# Fitting a minibinder to a charged and hydrophobic site on SseB

The site on this Myxococcus SseB protein N-terminal domain-containing protein poses a mixed chemical problem. Its hydrophobic side chains lie among acids, bases and asparagines, spread over helices and loops. A binder has to cover the greasy surface while leaving the polar groups with either a partner or access to water.

Target sequence, possibly one domain of the protein: MSGDAPKKEAAETIVDRLKRVESVLPPEGQAYHVLEAQNDAGERAGLWMTGPKGGIPVFQSREAATEALRFVPSPQALGYDAAAVRWAVHSLSSDEFRNLFLNPGLTLFVVHSMNDSGIEAQPL

Starting minibinder, 89 residues: MSEEKIDKIIEKFFEYLKEMGMTREEGEMETYAIYFLVKGEKELGPETAVEIYMELIAGAEEEFGDREFVTKEEFRKYLKKVLKKVLLR

Folding the sequences together gives this model.
């Protein structure tokens, strides 16, 4: 009897992402939320909070995303363009989610907890 | 399919970019291609959208060299070339 985990593969292709995108959608009536940069005028900058390896934290509630703002460095501290002044919570539309998930250079991480002890998250 | 319809597809795509928060003058060519894939899947069907995406990626080095960022106007012209290639055959 085998309980082995599936073998690791090379990085996912666009075709791989297309095949499984429907399986990772949020539950009906819900959305994933992200931290998006805004400029000084409060306009969206189209820049998502992203780690060095292309990981984008996504949150299952606006409250969780809002709380995360207390723990994240500013866009400037992370090396973003000078126009990126602050993070704000943005609820992803279905299309916005697909635009992020289908990008092979990115990995969305569902954050389950973020506190002084660390971050609990799982890749999508 | 006509060149007029292709121009409409492109105009709707740039309206879509604004709706998705892509307001900066420059962006990564690959990111534009993904956004077109998502929009095009609904409007042109998944097989055609993937074909256009693959053509955009395949031709990018010849069109832009090793540039990481291109302007919206530069991408508009490139997208029109690719759409004509795929949709006017």
């Amino acid at each position: 009897m085998s309980g082995d985990a599936p073998k690791k593969e090379a990085a996912e292709t666009i075709v791989d992402r297309l095949k499984r995108v429907e399986s990772v959608l949020p539950p009906e009536g819900q959305a994933y939320h992200v931290l998006e940069a805004q400029n000084d005028a409060g306009e969206r900058a189209g820049l998502w909070m992203t780690g060095p390896k292309g990981g984008i934290p996504v949150f299952q509630s606006r409250e969780a995303a809002t709380e995360a703002l207390r723990f994240v460095p500013s866009p400037q501290a992370l090396g973003y363009d000078a126009a990126a002044v602050r993070w704000a919570v943005h609820s992803l539309s279905s299309d916005e989610f697909r635009n992020l998930f289908l990008n092979p250079g990115l990995t969305l991480f569902v954050v389950h907890s973020m506190n002084d002890s660390g971050i609990e998250a799982q890749p999508l | 399919m006509s060149e007029e319809k292709i121009d409409k597809i492109i105009e709707k795509f740039f309206e879509y970019l604004k709706e998705m928060g892509m307001t900066r003058e420059e962006g990564e060519m690959e990111t534009y291609a993904i956004y077109f894939l998502v929009k095009g899947e609904k409007e042109l069907g998944p097989e055609t959208a993937v074909e256009i995406y693959m053509e955009l990626i395949a031709g990018a080095e010849e069109e832009f060299g090793d540039r990481e960022f291109v302007t919206k106007e530069e991408f508009r012209k490139y997208l029109k070339k690719v759409l004509k290639k795929v949709l006017l055959r």

All structures and effects on binding here come from computation, so treat them as plausible guesses rather than measurements.

At the start, binder helix 2 lays I34, Y35 and V38 around target N99, and binder Y16 reaches over from helix 1 to hydrogen-bond with target D95 and N99. Binder L37 and Y53 cover target I14. Each mutant builds on the best design so far, and residues belong to the binder unless marked as the target's.

## Y35Q/L37W/M54L

The predicted verdict on Y35Q/L37W/M54L is greatly reduced binding. Beforehand, Y35 rests on target N99, L37 covers target I14, and M54 on helix 3 grazes target I14 and V15. The mutant has no reliable placement. Removing one ring or crowding in another could be responsible.

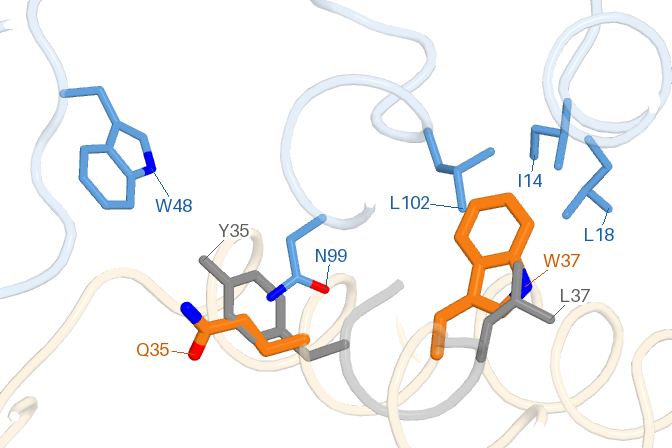
L37W and Y35Q near target I14, L18 and N99, with old side chains gray, new ones orange and target residues blue. The close-ups each come from a single predicted structure, whose polar contacts are dashed; some don't hold up in repeat predictions, and the text doesn't count them.

## Y16H/G21Y/V38K

Assuming the binder acquires Y16H/G21Y/V38K, the modelled complex will be far less stable. No convincing arrangement emerges. Histidine may fall short of Y16's hydrogen bonds, tyrosine enlarges a loop glycine beside target R44, and lysine brings positive charge to where V38 meets target R98. Any of these could hurt.

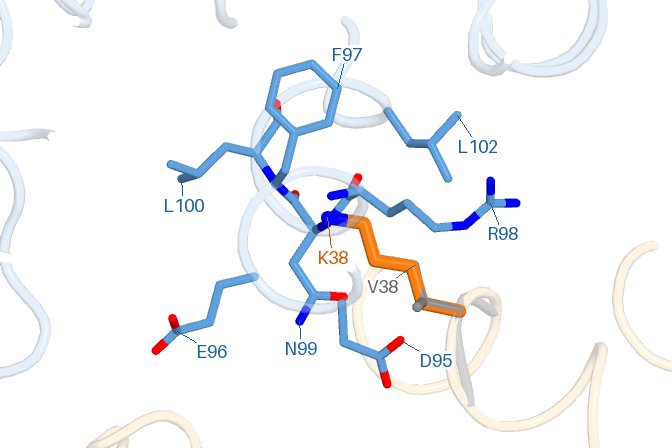
V38K near target D95, R98 and N99, with the mutant overlaid on the earlier pose.

## M20N

The M20N mutant's predicted binding outperforms the best design so far. On helix 1, methionine lies against target D95 and E96 and makes a backbone hydrogen bond to target R44. Asparagine keeps only the contact with target E96. Elsewhere, Y16 loses its hydrogen bond to target D95, while R24 gains a salt bridge to target D81. A small polar residue may suit this acidic edge and let the neighboring loop settle. M20N is carried forward.

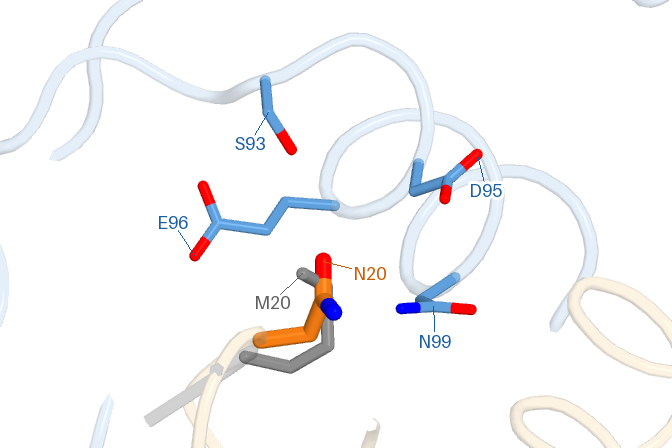
M20N beside target S93, D95 and E96.

## R24N/Y53K

If R24N/Y53K is applied, computed binding will go down sharply. Loop residue R24 had bridged to target D81, bonded to the backbone of target A45 and leaned on target L47, while Y53 on helix 3 covered target I14. The binder's position is now uncertain, plausibly because two separate footholds change together.

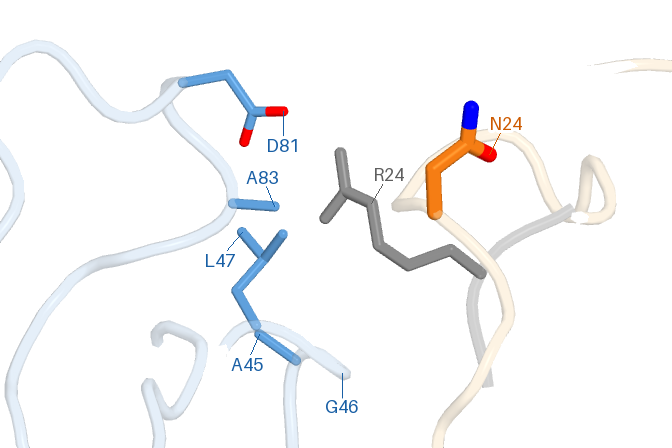
R24N near target A45, L47 and D81, with the mutant overlaid on the earlier pose.

## Y16V/L37H

Y16V/L37H is expected to weaken binding greatly. Valine cannot reproduce Y16's side-chain hydrogen bond to target N99, and histidine is a more polar partner than leucine for target I14. With no dependable structure for the mutant complex, both remain suspects.

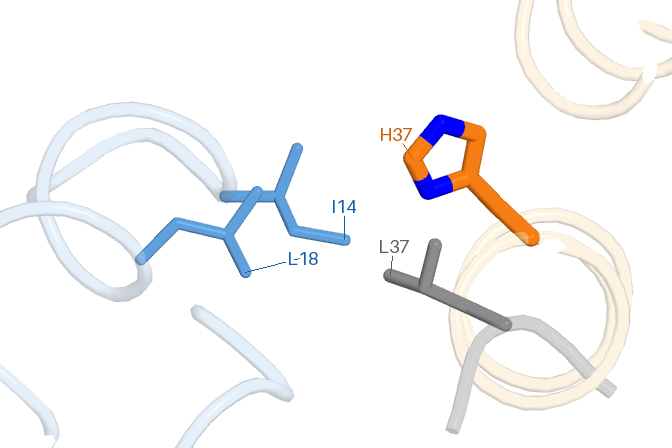
L37H beside target I14 and L18.

## T31L/Y35T

The computed verdict on T31L/Y35T is much weaker binding. On helix 2, T31 had brushed target N103 and Y35 had rested on target N99, but the mutant finds no clear seat. These amides may prefer the original small hydroxyl group and broad ring.

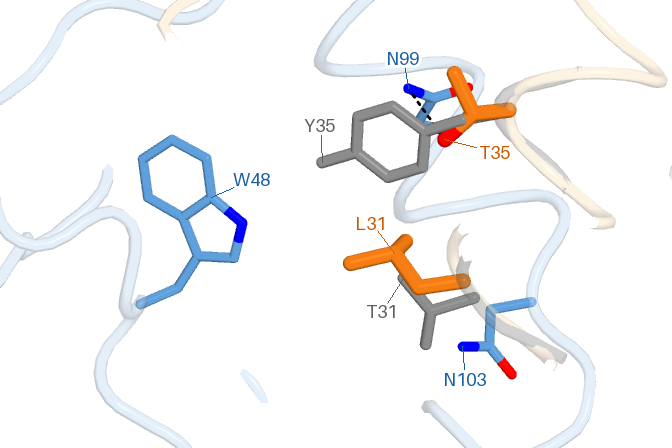
Y35T and T31L near target W48, N99 and N103.

## P46L/M54A

Assuming the binder acquires P46L/M54A, the complex is predicted to be more stable. Both edits lie in helix 3. P46 has no lasting contact, whereas leucine just reaches target L18. Alanine trades methionine's glancing contacts for packing against target K7 and A11. V50 now meets target A11 and I14, and Y53 adds target A10. A shorter residue 54 may let the helices approach, though neither edit is tested alone. Both are kept.

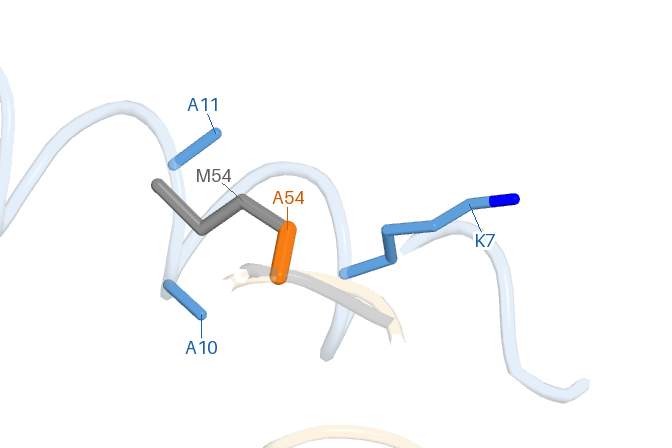
M54A near target K7, A10 and A11, with the old binder overlaid on the new pose.

## G27A/A58G/K85E

In the prediction, G27A/A58G/K85E falls far short of the best design so far. Position 58 on helix 3 loses its packing against target P6 and K7. Loop position 27 and helix 4 position 85 have no persistent contact before or after. N20 gains a hydrogen bond to target S93, but T31, I34 and V50 lose contacts with target N103, P104 and A11, respectively. Such scattered changes suggest that the binder shifts.

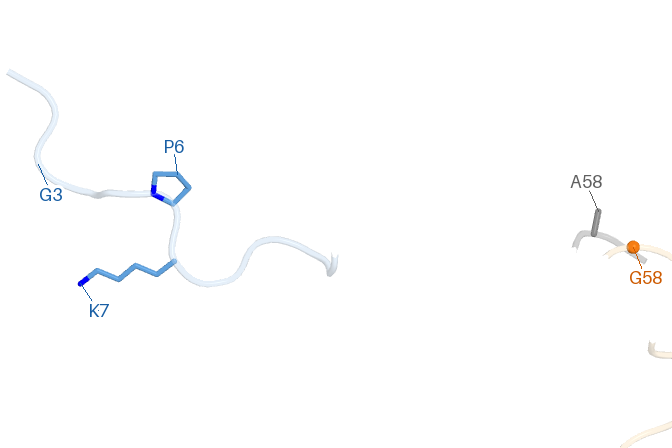
A58G beside target G3, P6 and K7.

## G21F/V38P

If G21F/V38P is applied, predicted binding will drop steeply. Phenylalanine packs against target D95 and E96, beyond glycine's light touch, but proline only skims target R98 and N99, where valine sat snugly. R24's salt bridge, T31's hydrogen bond and N20's packing also disappear. Proline may distort helix 2, or the new ring may displace the loop.

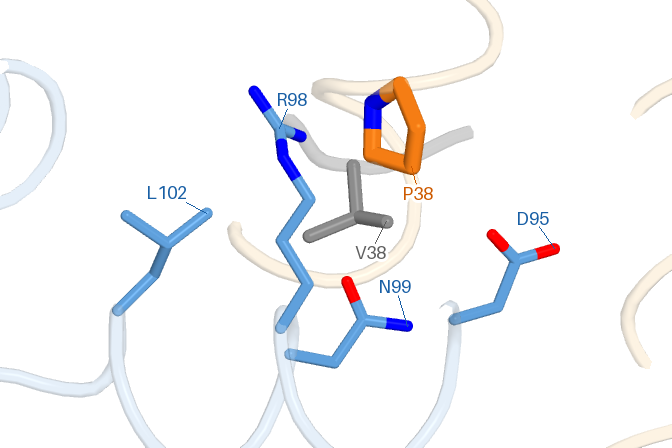
V38P near target D95, R98, N99 and L102.

## I34Y

I34Y is expected to weaken binding severely. Isoleucine on helix 2 nestles among target N99, L102, N103 and P104, while the tyrosine mutant cannot be placed with confidence. This single edit suggests a hollow too tight for a long aromatic side chain.

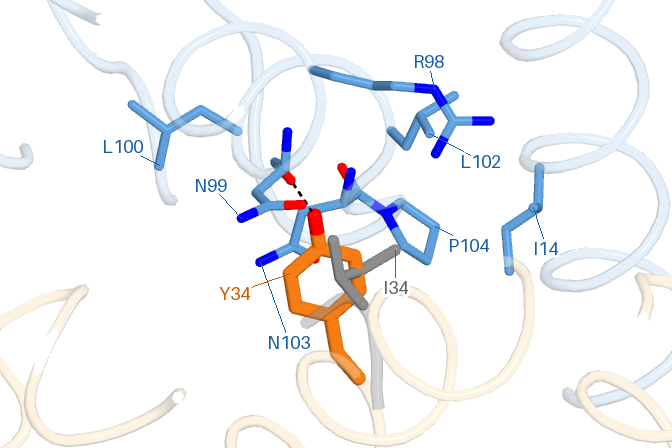
I34Y among target N99, L102, N103 and P104.

## G27A/A58G/D66S

The predicted verdict on G27A/A58G/D66S is a large loss of binding. Of the original residues, only A58 steadily touches the target, at its P6 and K7, and the mutant yields no trustworthy complex. The other edits lie in loops, and contacts alone do not settle the cause.

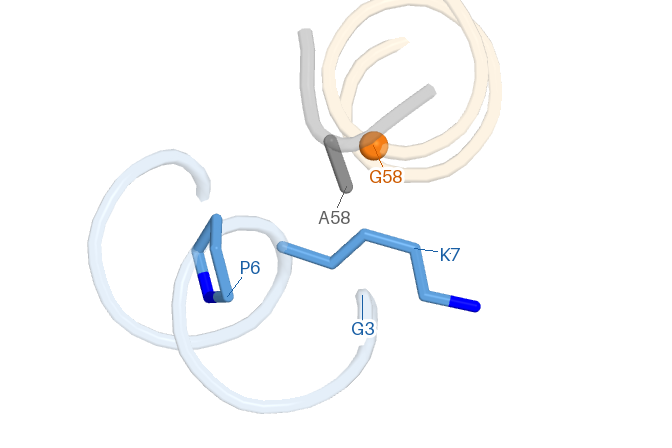
A58G near target P6 and K7.

## M29A/A58G/D66S

Assuming the binder acquires M29A/A58G/D66S, the modelled complex will be more stable. Position 29 on helix 2 and loop position 66 have no lasting target contact before or after. G58 merely grazes target P6 and K7, and A54 loses target A11, so the contacts do not explain the gain. All three edits are carried forward.

Both earlier mutants containing A58G also contain G27A. That points toward a loop that needs glycine's flexibility at position 27, although a benefit from M29A could also contribute.

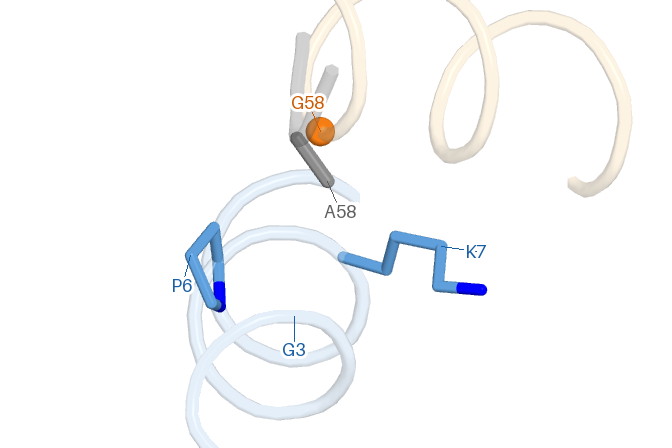
A58G with target G3, P6 and K7.

## Y53I

The Y53I mutant's computed binding greatly underperforms the best design so far. Tyrosine spans target A10 and I14, whereas isoleucine leaves the binding mode unresolved. Hydrophobicity alone seems insufficient here, and the ring's reach and flat face probably matter.

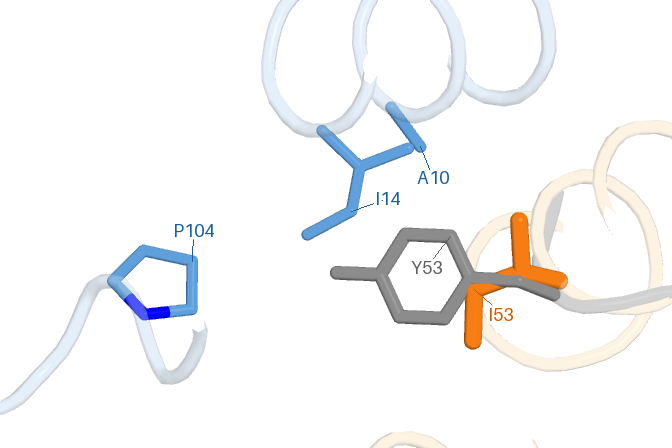
Y53I near target A10, I14 and P104, with the mutant overlaid on the earlier pose.

## E19K/N20M/A54K

If E19K/N20M/A54K is applied, modelled binding will fall a long way. Position 19 on helix 1 loses its faint contact with target R44 and E96, and position 54 leaves target K7, perhaps through charge repulsion or bulk. Methionine again covers target D95 and E96, Y16 regains its bond to target D95, and L37 reaches target L18. However, R24, T31 and I34 lose contacts with target L47, N103 and N99, respectively.

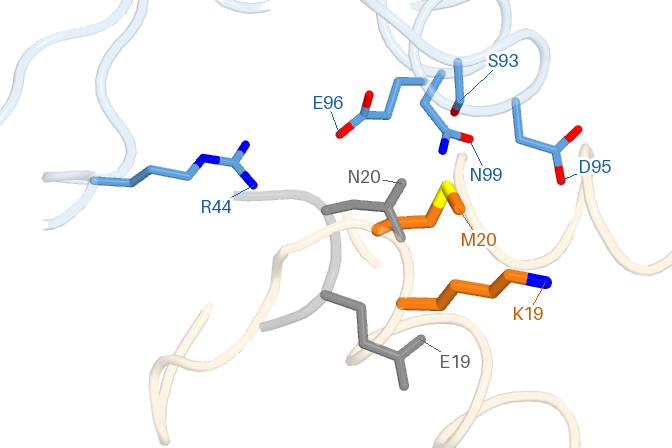
N20M and E19K near target R44, D95 and E96.

## N20T/Y35L

N20T/Y35L is expected to make binding much weaker. N20 had rested against target E96 and Y35 against target N99, and the mutant has no well-defined fit. Every mutant lacking Y35 fares poorly, hinting that its ring matters, but each carries other edits too.

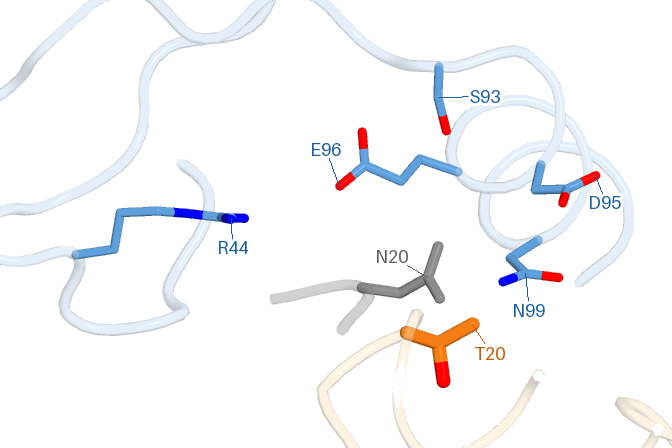
N20T near target S93, D95 and E96.

## T23V/V38T

The computed verdict on T23V/V38T is reduced binding. Valine removes the hydrogen bond from loop residue T23 to the backbone of target R44, leaving only light contact. T38 hydrogen-bonds to target N99 but gives up packing against target D95 and R98. Y16 gains a hydrogen bond to target D95, and E41 a salt bridge to target R98. New polar contacts must pay for displacing water, which may be why they fail to offset the losses.

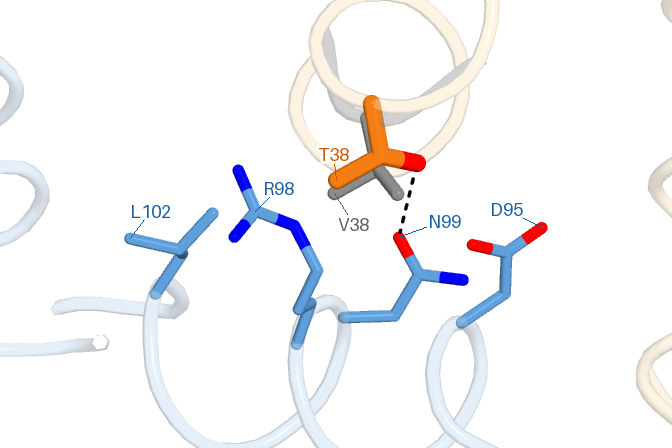
V38T near target D95, R98 and N99.

## What this target wants from a binder

The best design overall carries M20N/M29A/P46L/M54A/A58G/D66S. It is predicted to bind far better than the start, with a confidently modelled interface.

Final sequence: MSEEKIDKIIEKFFEYLKENGMTREEGEAETYAIYFLVKGEKELGLETAVEIYAELIGGAEEEFGSREFVTKEEFRKYLKKVLKKVLLR

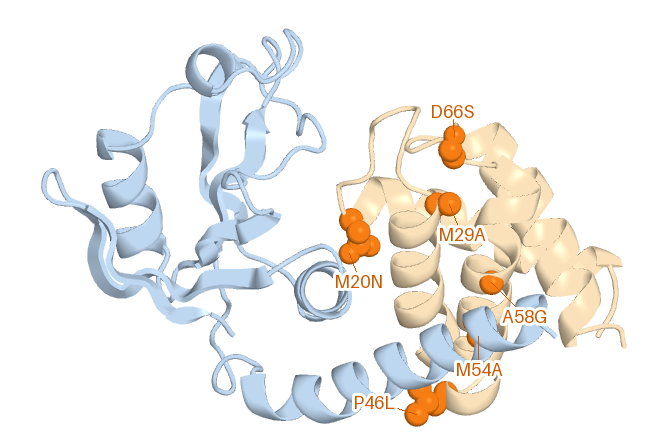
The final complex, with the target pale blue, the binder pale orange and side chains that differ from the start as orange spheres.

Around target N99, the predictions favor compact hydrophobic residues at binder positions 34 and 38, flanked by tyrosines at 16 and 35. Target I14 is best covered by binder L37 and the ring of Y53. Single edits support I34 and Y53 directly, while the other preferences rest on combinations.

At the edges, the predictions favor asparagine at 20 beside target E96, hydrogen bonds from T23 and T31, and salt bridges from R24, K42 and E55 to target D81, D95 and K7, respectively. Alanine at 54, introduced with leucine at 46, appears to suit the facing target helix.

They disfavor a bulky ring at 34 and loss of the ring at 53. More tentatively, they argue against replacing G27, putting aromatics at 21, or trading V38's packing for proline or a polar side chain.